# Nanobody swaps against BolA

The target was the protein BolA from Hexapoda, and the binder was a nanobody (VHH).

Target sequence: MATRVLRIRTLMQGPLSASHVDIINESHMHGVPPDSETHLKVVVVSPQFDGLSLLKRHQKVQELLKEELESGLHALSIIAKTEAEWAKMSGPVDPSPKCMGGFGK

Starting nanobody: EVQLVESGGGVVQPGGSLRLSCVASRISYSDYIMAWYRQTPGNQRDWLATITRKGGEFYADSVKGRFTVSRDNAKNTVYLQMNSLRPEDTALYYCRDLLYDYWGQGTLVTVSS

A model of the two together, with the target as the first chain:
Amino acid sequence: MATRVLRIRTLMQGPLSASHVDIINESHMHGVPPDSETHLKVVVVSPQFDGLSLLKRHQKVQELLKEELESGLHALSIIAKTEAEWAKMSGPVDPSPKCMGGFGK
Amino acid sequence: EVQLVESGGGVVQPGGSLRLSCVASRISYSDYIMAWYRQTPGNQRDWLATITRKGGEFYADSVKGRFTVSRDNAKNTVYLQMNSLRPEDTALYYCRDLLYDYWGQGTLVTVSS
Repeated sequence: MATRVLRIRTLMQGPLSASHVDIINESHMHGVPPDSETHLKVVVVSPQFDGLSLLKRHQKVQELLKEELESGLHALSIIAKTEAEWAKMSGPVDPSPKCMGGFGK
Repeated sequence: EVQLVESGGGVVQPGGSLRLSCVASRISYSDYIMAWYRQTPGNQRDWLATITRKGGEFYADSVKGRFTVSRDNAKNTVYLQMNSLRPEDTALYYCRDLLYDYWGQGTLVTVSS
């Protein structure tokens, strides 16, 4: 039987075409067993967020996770970024392709 | 070992309808997430719809309102009902088990007059 975290990752990676998914279990902060998967933070990076407001991005994620929210996911925190936004947050990524297979070849 | 077999593809006129089936062999488990994808020549496979074990339905914006995913648990079968078909829906259609990453071989849908 698949865990909630595995189901969520699967729905982010497949239907949402996510290039990065990080699911942080925060249940230990809420008086339940720490492995309870009841309080999750989802960080998701997807090209499907391009051109969408933060509200629309959150709505897309929440719609895919509606069954989880109805069946034991008590709290869901969402960080939803485009690939461009994520690249800027990860530090100074040179968008130039010159670094691919560069010197020594 | 799981096999997914799509069927129901064919040639249909614009505005027509088709119902695709995906039969899963040797599946006896209580949790799965099944999806439909399509692929046109020279492009990556595009996600269309997902149905969960509990019957949750999710759709790509491009097909919302025209396509409906459903399932028959007794037959281990998921369906894609495609209505109001357009020439741009011409593609090879695949079902996929998202949890275990199995793909069918695909069924061809051609929409042309």

The site was mostly helical, with one stretch running from Leu6 to Pro15 and another from Lys60 to Glu67, flanked by the loop residues Met1, Ala2 and Ser71. Numbering is sequential along each chain, with no antibody scheme applied.

Structures and outcomes alike were computed rather than measured, each swap's effect being inferred from a predicted interface. Every mutant was made from, and compared with, the best design so far, called the incumbent.

## The CDR loops across both helices

The first mutant changed the nanobody's leucine 99 to arginine in CDR3, where it lay against the target's Ala2, Arg7 and Thr10. Predicted affinity fell sharply. No reliable pose emerged, perhaps because a positive charge now sat close to Arg7.

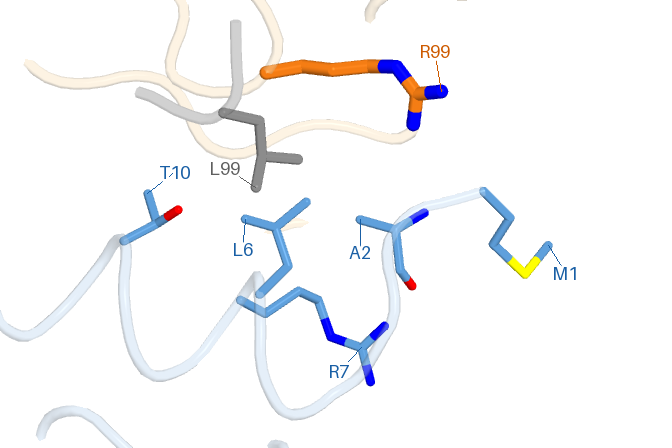
Leucine 99 to arginine, laid onto the earlier pose near Ala2, Arg7 and Thr10, with the old side chain gray, the new one orange and target residues blue. Each close-up shows one of several predicted models, with close polar atoms joined by dashes; the description keeps to bonds found in a majority of the models.

In CDR2, threonine 50 only grazed the target's Leu11 and Pro15. With threonine 50 to phenylalanine applied, binding was presumably much reduced. The model could not place this mutant confidently, and the ring may have been too large for the gap.

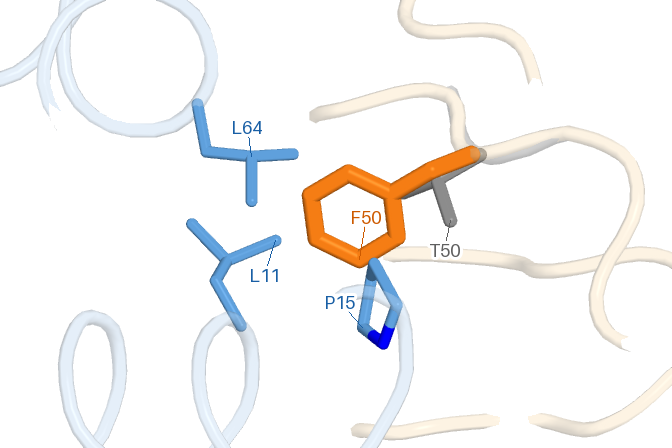
Threonine 50 to phenylalanine, laid onto the earlier pose near Leu11, Pro15 and Leu64.

Swapping glycine 55 to arginine altered a CDR2 residue that brushed the target's Glu67. It greatly weakened predicted binding. The pose became uncertain, a result the contacts did not explain, since the nearby glutamate offered a complementary charge.

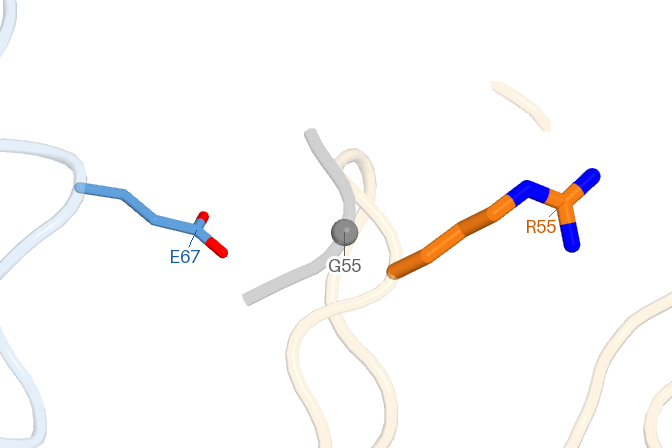
Glycine 55 to arginine, with Glu67.

The neighboring swap, lysine 54 to serine, replaced a residue that rested on the target's Glu67 and hydrogen-bonded to Ser71. The prediction suggested far poorer binding. No dependable pose was found; serine probably lacked the reach and positive charge that suited Glu67.

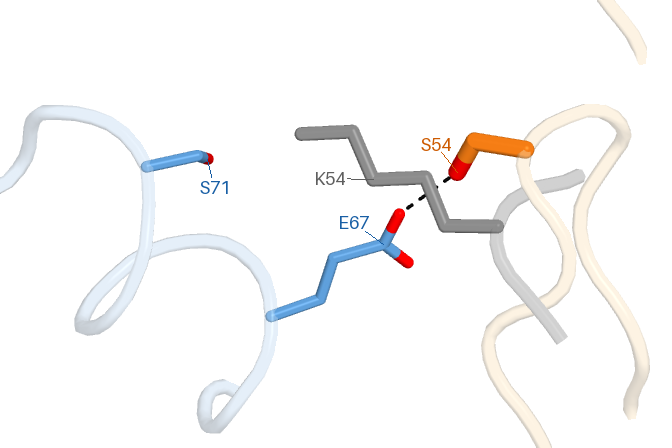
Lysine 54 to serine, with Glu67 and Ser71.

In CDR1, the swap of isoleucine 33 to valine shortened a side chain that met the target's Arg7 and Leu11. Predicted binding strength seemed far lower than the incumbent's. The model settled on no clear arrangement, suggesting that even one carbon mattered to the fit.

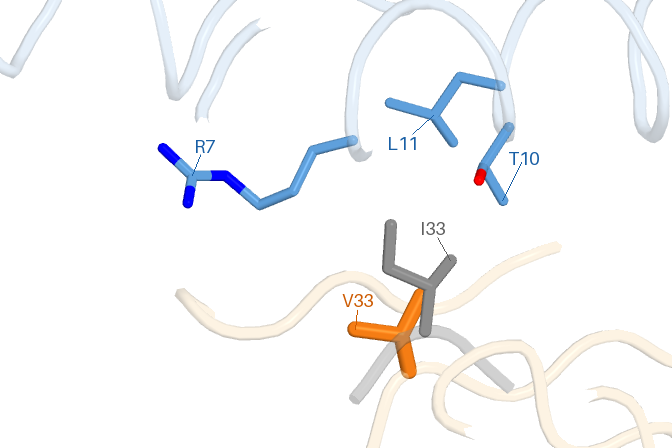
Isoleucine 33 to valine, laid onto the earlier pose near Arg7, Thr10 and Leu11.

Arginine 96 in CDR3 made only glancing contact with the target's Gly14. With arginine 96 to lysine in place, the target was predicted to be engaged less well. The pose was unreliable although the charge was kept, and so faint a contact did not account for the loss.

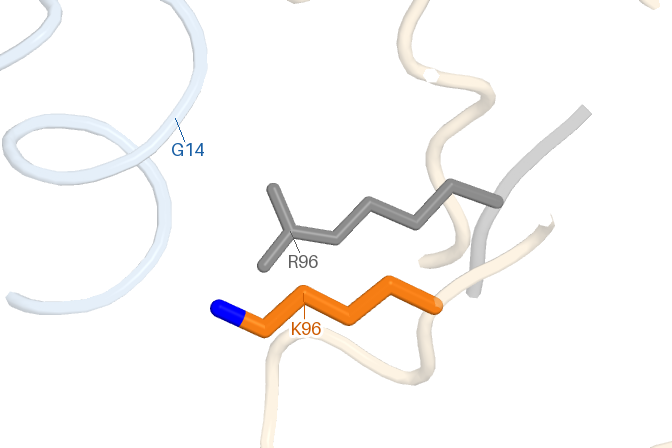
Arginine 96 to lysine, with Gly14.

## CDR2 near Glu67

The starting design was still the incumbent when the next mutant changed glycine 56 to serine, at a CDR2 position with a backbone hydrogen bond to the target's Glu67. Predicted affinity rose, and the mutant became the incumbent. Ser56 kept that bond and added side-chain hydrogen bonding and close contact with Glu67, likely because a small hydroxyl donor suits a carboxylate.

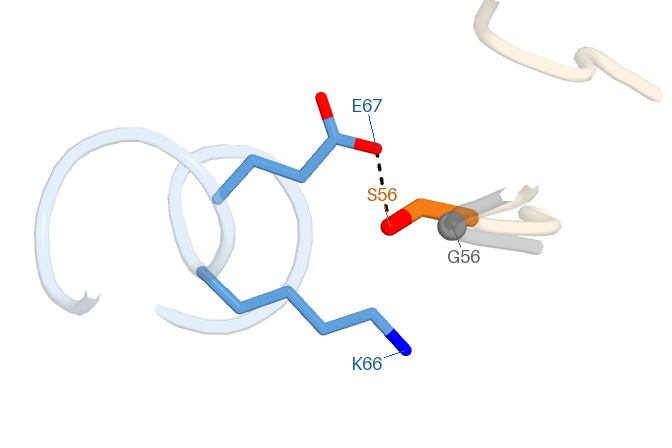
Glycine 56 to serine, with Lys66 and Glu67.

With serine 56 to arginine applied, replacing that hydroxyl beside Glu67, binding was presumably much reduced. No trustworthy pose remained. A long positive side chain may have been hard to accommodate so near the target's Lys66.

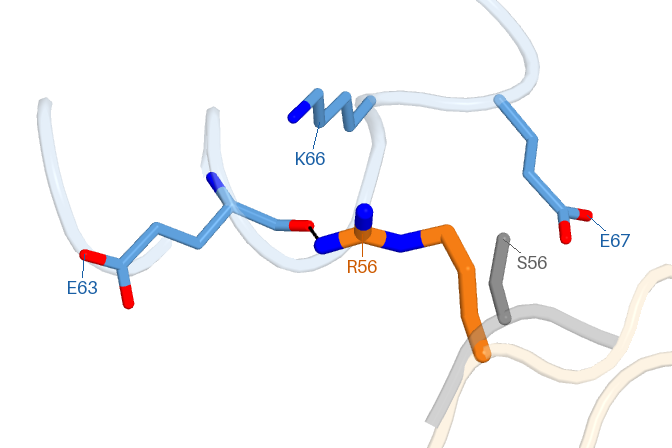
Serine 56 to arginine, with Glu63, Lys66 and Glu67.

Swapping glutamate 57 to isoleucine changed a CDR2 residue with no persistent target contact. It did essentially nothing to predicted binding and was not kept. Isoleucine also stayed clear of the target, which probably explained the indifference.

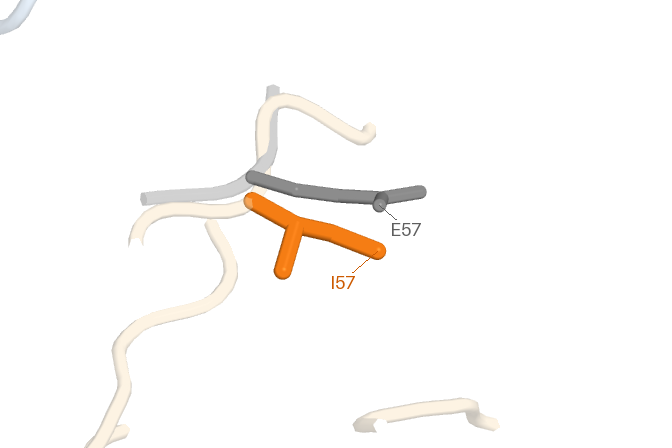
Glutamate 57 to isoleucine, with no target residue close enough to draw.

## CDR1 and the tip of CDR2

The swap of tyrosine 32 to glutamate involved a CDR1 residue that had no regular partner on the target. The prediction suggested better binding, and the swap was carried forward. Glu32 touched the target's Met1 and hydrogen-bonded to the backbone of Ala2. Its negative charge plausibly suited the chain's amino terminus and nearby Arg7.

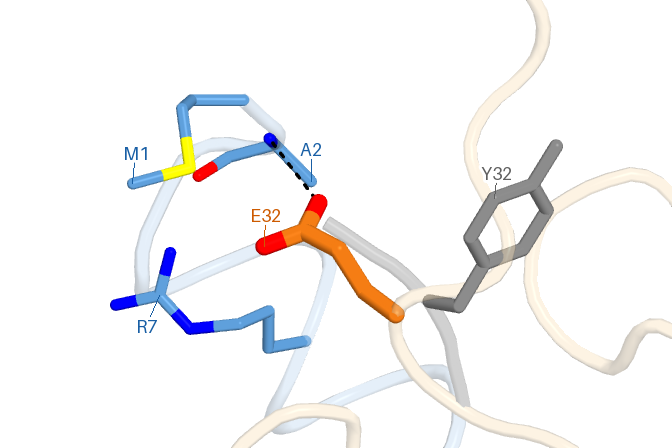
Tyrosine 32 to glutamate, with Met1, Ala2 and Arg7.

Next came isoleucine 33 to phenylalanine, at the position facing the target's Arg7 and Leu11. Predicted binding strength seemed higher, making this the incumbent. Phe33 retained those partners and reached Thr10, while the nanobody's Glu32 left Met1 for Arg7. The flat ring probably filled this helical surface more completely.

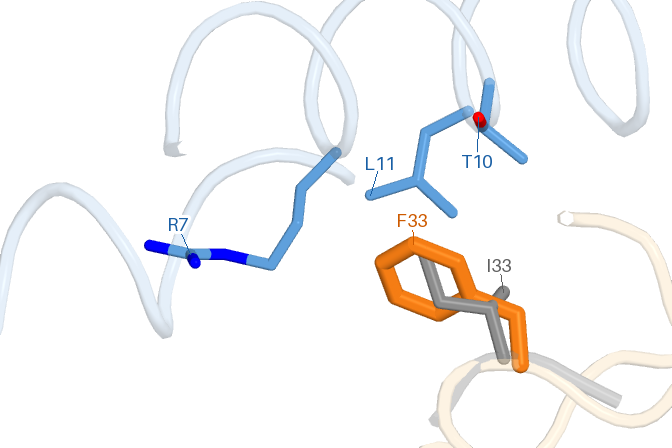
Isoleucine 33 to phenylalanine, with Arg7, Thr10 and Leu11.

With glycine 55 to phenylalanine in place, where glycine had skimmed Glu67, the target was predicted to be engaged about as well as before. The swap was not kept. The ring found no lasting partner, and its tolerance suggested that bulk alone had not caused arginine's loss here, although the surrounding design had since changed.

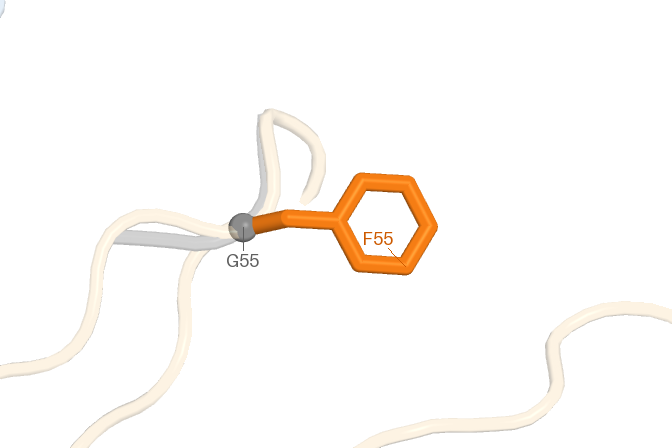
Glycine 55 to phenylalanine, with no target residue close enough to draw.

Changing glutamate 32 to glycine removed a side chain that now leaned on the target's Arg7. Predicted affinity dropped steeply. The pose was uncertain, possibly because CDR1 lost a favorable charge and became more flexible.

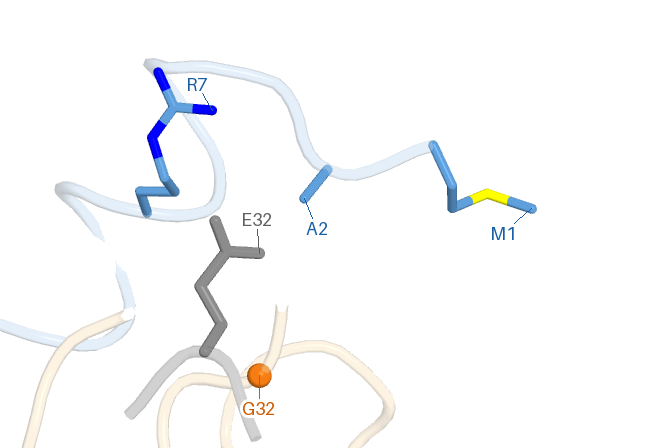
Glutamate 32 to glycine, with Met1, Ala2 and Arg7.

Phenylalanine 33 covered the target's Arg7, Thr10 and Leu11. With phenylalanine 33 to tryptophan applied, binding was presumably far weaker. The mutant could not be placed reliably, and the larger ring system likely overfilled the space.

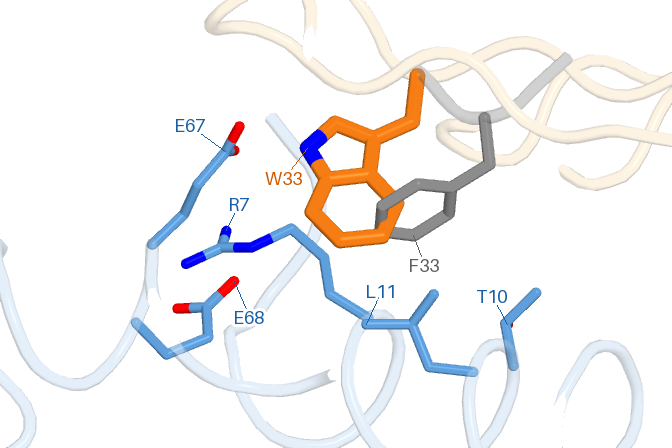
Phenylalanine 33 to tryptophan, with Arg7, Thr10, Leu11, Glu67 and Glu68.

## CDR2 position 56

Swapping serine 56 to tyrosine replaced the nanobody's small hydrogen-bonding partner for Glu67. Predicted binding was essentially unchanged, and serine stayed. Tyr56 lay along the target's Lys66, Glu67 and Glu70 and hydrogen-bonded to Glu70, but the bond to Glu67 went and the nanobody's Phe58 lost touch with Lys66. Gains and losses appeared to cancel.

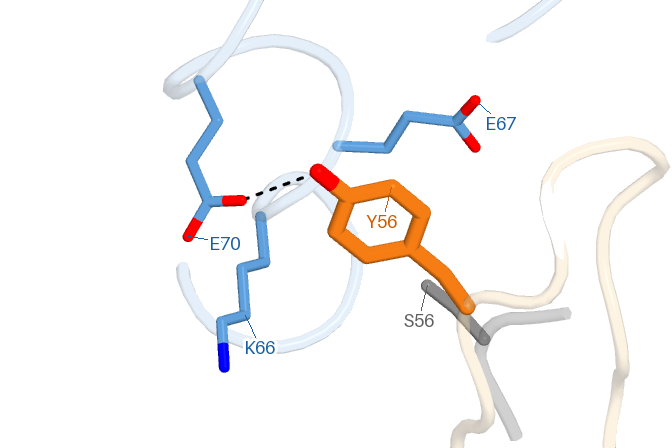
Serine 56 to tyrosine, with Lys66, Glu67 and Glu70.

The swap of serine 56 to glutamate exchanged the same hydroxyl for a carboxylate. The prediction suggested much poorer binding. No convincing pose was obtained, probably because the new charge repelled the target's Glu67.

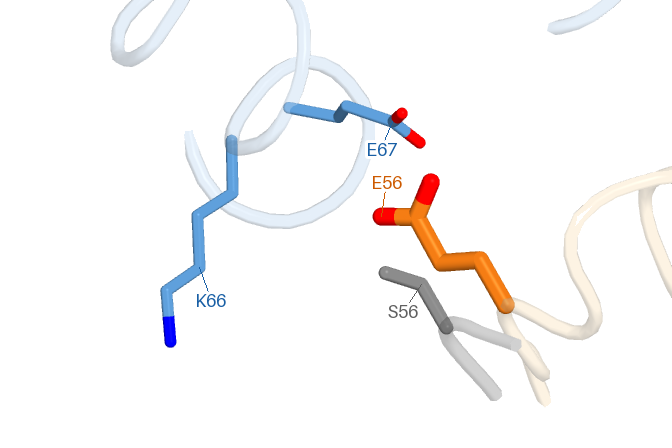
Serine 56 to glutamate, with Lys66 and Glu67.

Serine 56 to arginine was then retried opposite Glu67, now with Glu32 and Phe33 in the nanobody. Predicted binding strength seemed far below the incumbent's. The pose was again unreliable. Since tyrosine had fitted, charge on this mixed acidic and basic surface was a likelier obstacle than size alone.

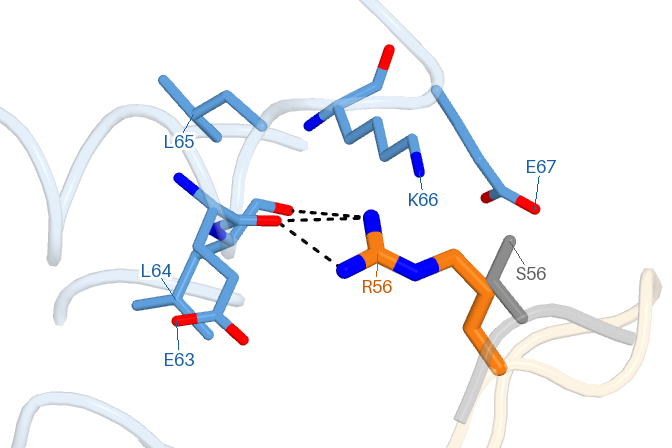
Serine 56 to arginine, with the target stretch from Glu63 to Glu67.

## CDR1 position 33

With phenylalanine 33 to serine in place, removing the ring from Arg7, Thr10 and Leu11, the target was predicted to be engaged far less well. The model found no firm pose. A small polar residue presumably left this patch uncovered.

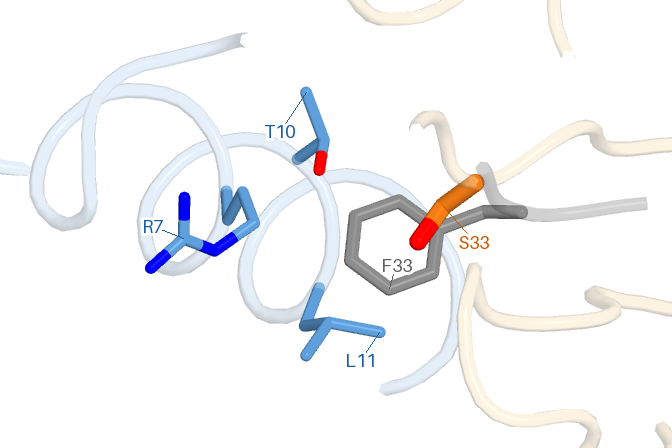
Phenylalanine 33 to serine, with Arg7, Thr10 and Leu11.

Changing phenylalanine 33 to methionine offered the same patch a flexible hydrophobic chain. Predicted affinity fell heavily. Met33 still touched Arg7, Thr10 and Leu11, and the nanobody's Ser56 gained a backbone hydrogen bond to Glu67, but its Glu32 lost Arg7. These changes hardly explained so large a drop; the ring's rigid shape may have mattered.

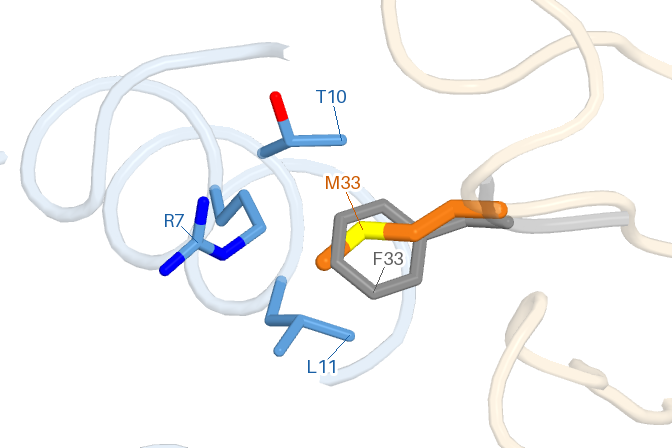
Phenylalanine 33 to methionine, with Arg7, Thr10 and Leu11.

## The whole interface

The best design combined glycine 56 to serine, tyrosine 32 to glutamate and isoleucine 33 to phenylalanine. Its predicted binding was far better than the start's, and its interface was modelled with confidence. Some starting contacts no longer appeared, including the salt bridge from the nanobody's Asp31 to Arg7 and the hydrogen bond from its Lys54 to Ser71.

Final nanobody: EVQLVESGGGVVQPGGSLRLSCVASRISYSDEFMAWYRQTPGNQRDWLATITRKGSEFYADSVKGRFTVSRDNAKNTVYLQMNSLRPEDTALYYCRDLLYDYWGQGTLVTVSS

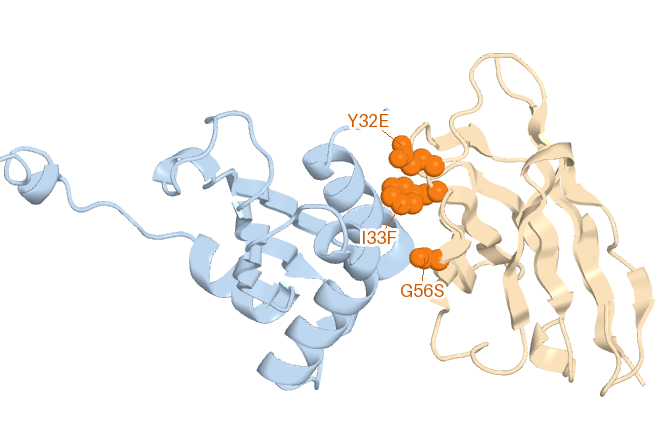
The final complex, with the target pale blue, the nanobody pale orange and side chains that differ from the start as orange spheres.

## What BolA wants from a binder

Over the target's Arg7, Thr10 and Leu11, the predictions favored phenylalanine at nanobody position 33, with glutamate at 32 beside Arg7. The fit looked narrow, since smaller, larger and more flexible residues at 33 all fared much worse. Hydrophobic residues completed the modelled interface: Leu99 on the target's Ala2, Leu6 and Thr10, Leu98 on Thr10 and Pro15, framework Trp47 on Pro15, and Phe58 on Leu64 and Lys66. Of these, only Leu99 was tested.

Around the target's Glu67, the predictions favored keeping Lys54 and placing a neutral hydroxyl residue at 56, either serine or tyrosine. The nanobody's Thr52 also hydrogen-bonded to Glu67 but was never varied. Isoleucine at 57 and phenylalanine at 55 were tolerated without benefit.

The predictions argued against glycine at 32, an aromatic ring at 50, lysine in place of Arg96, glutamate at 56, and arginine at 55, 56 or 99, even where an acidic target residue lay close by.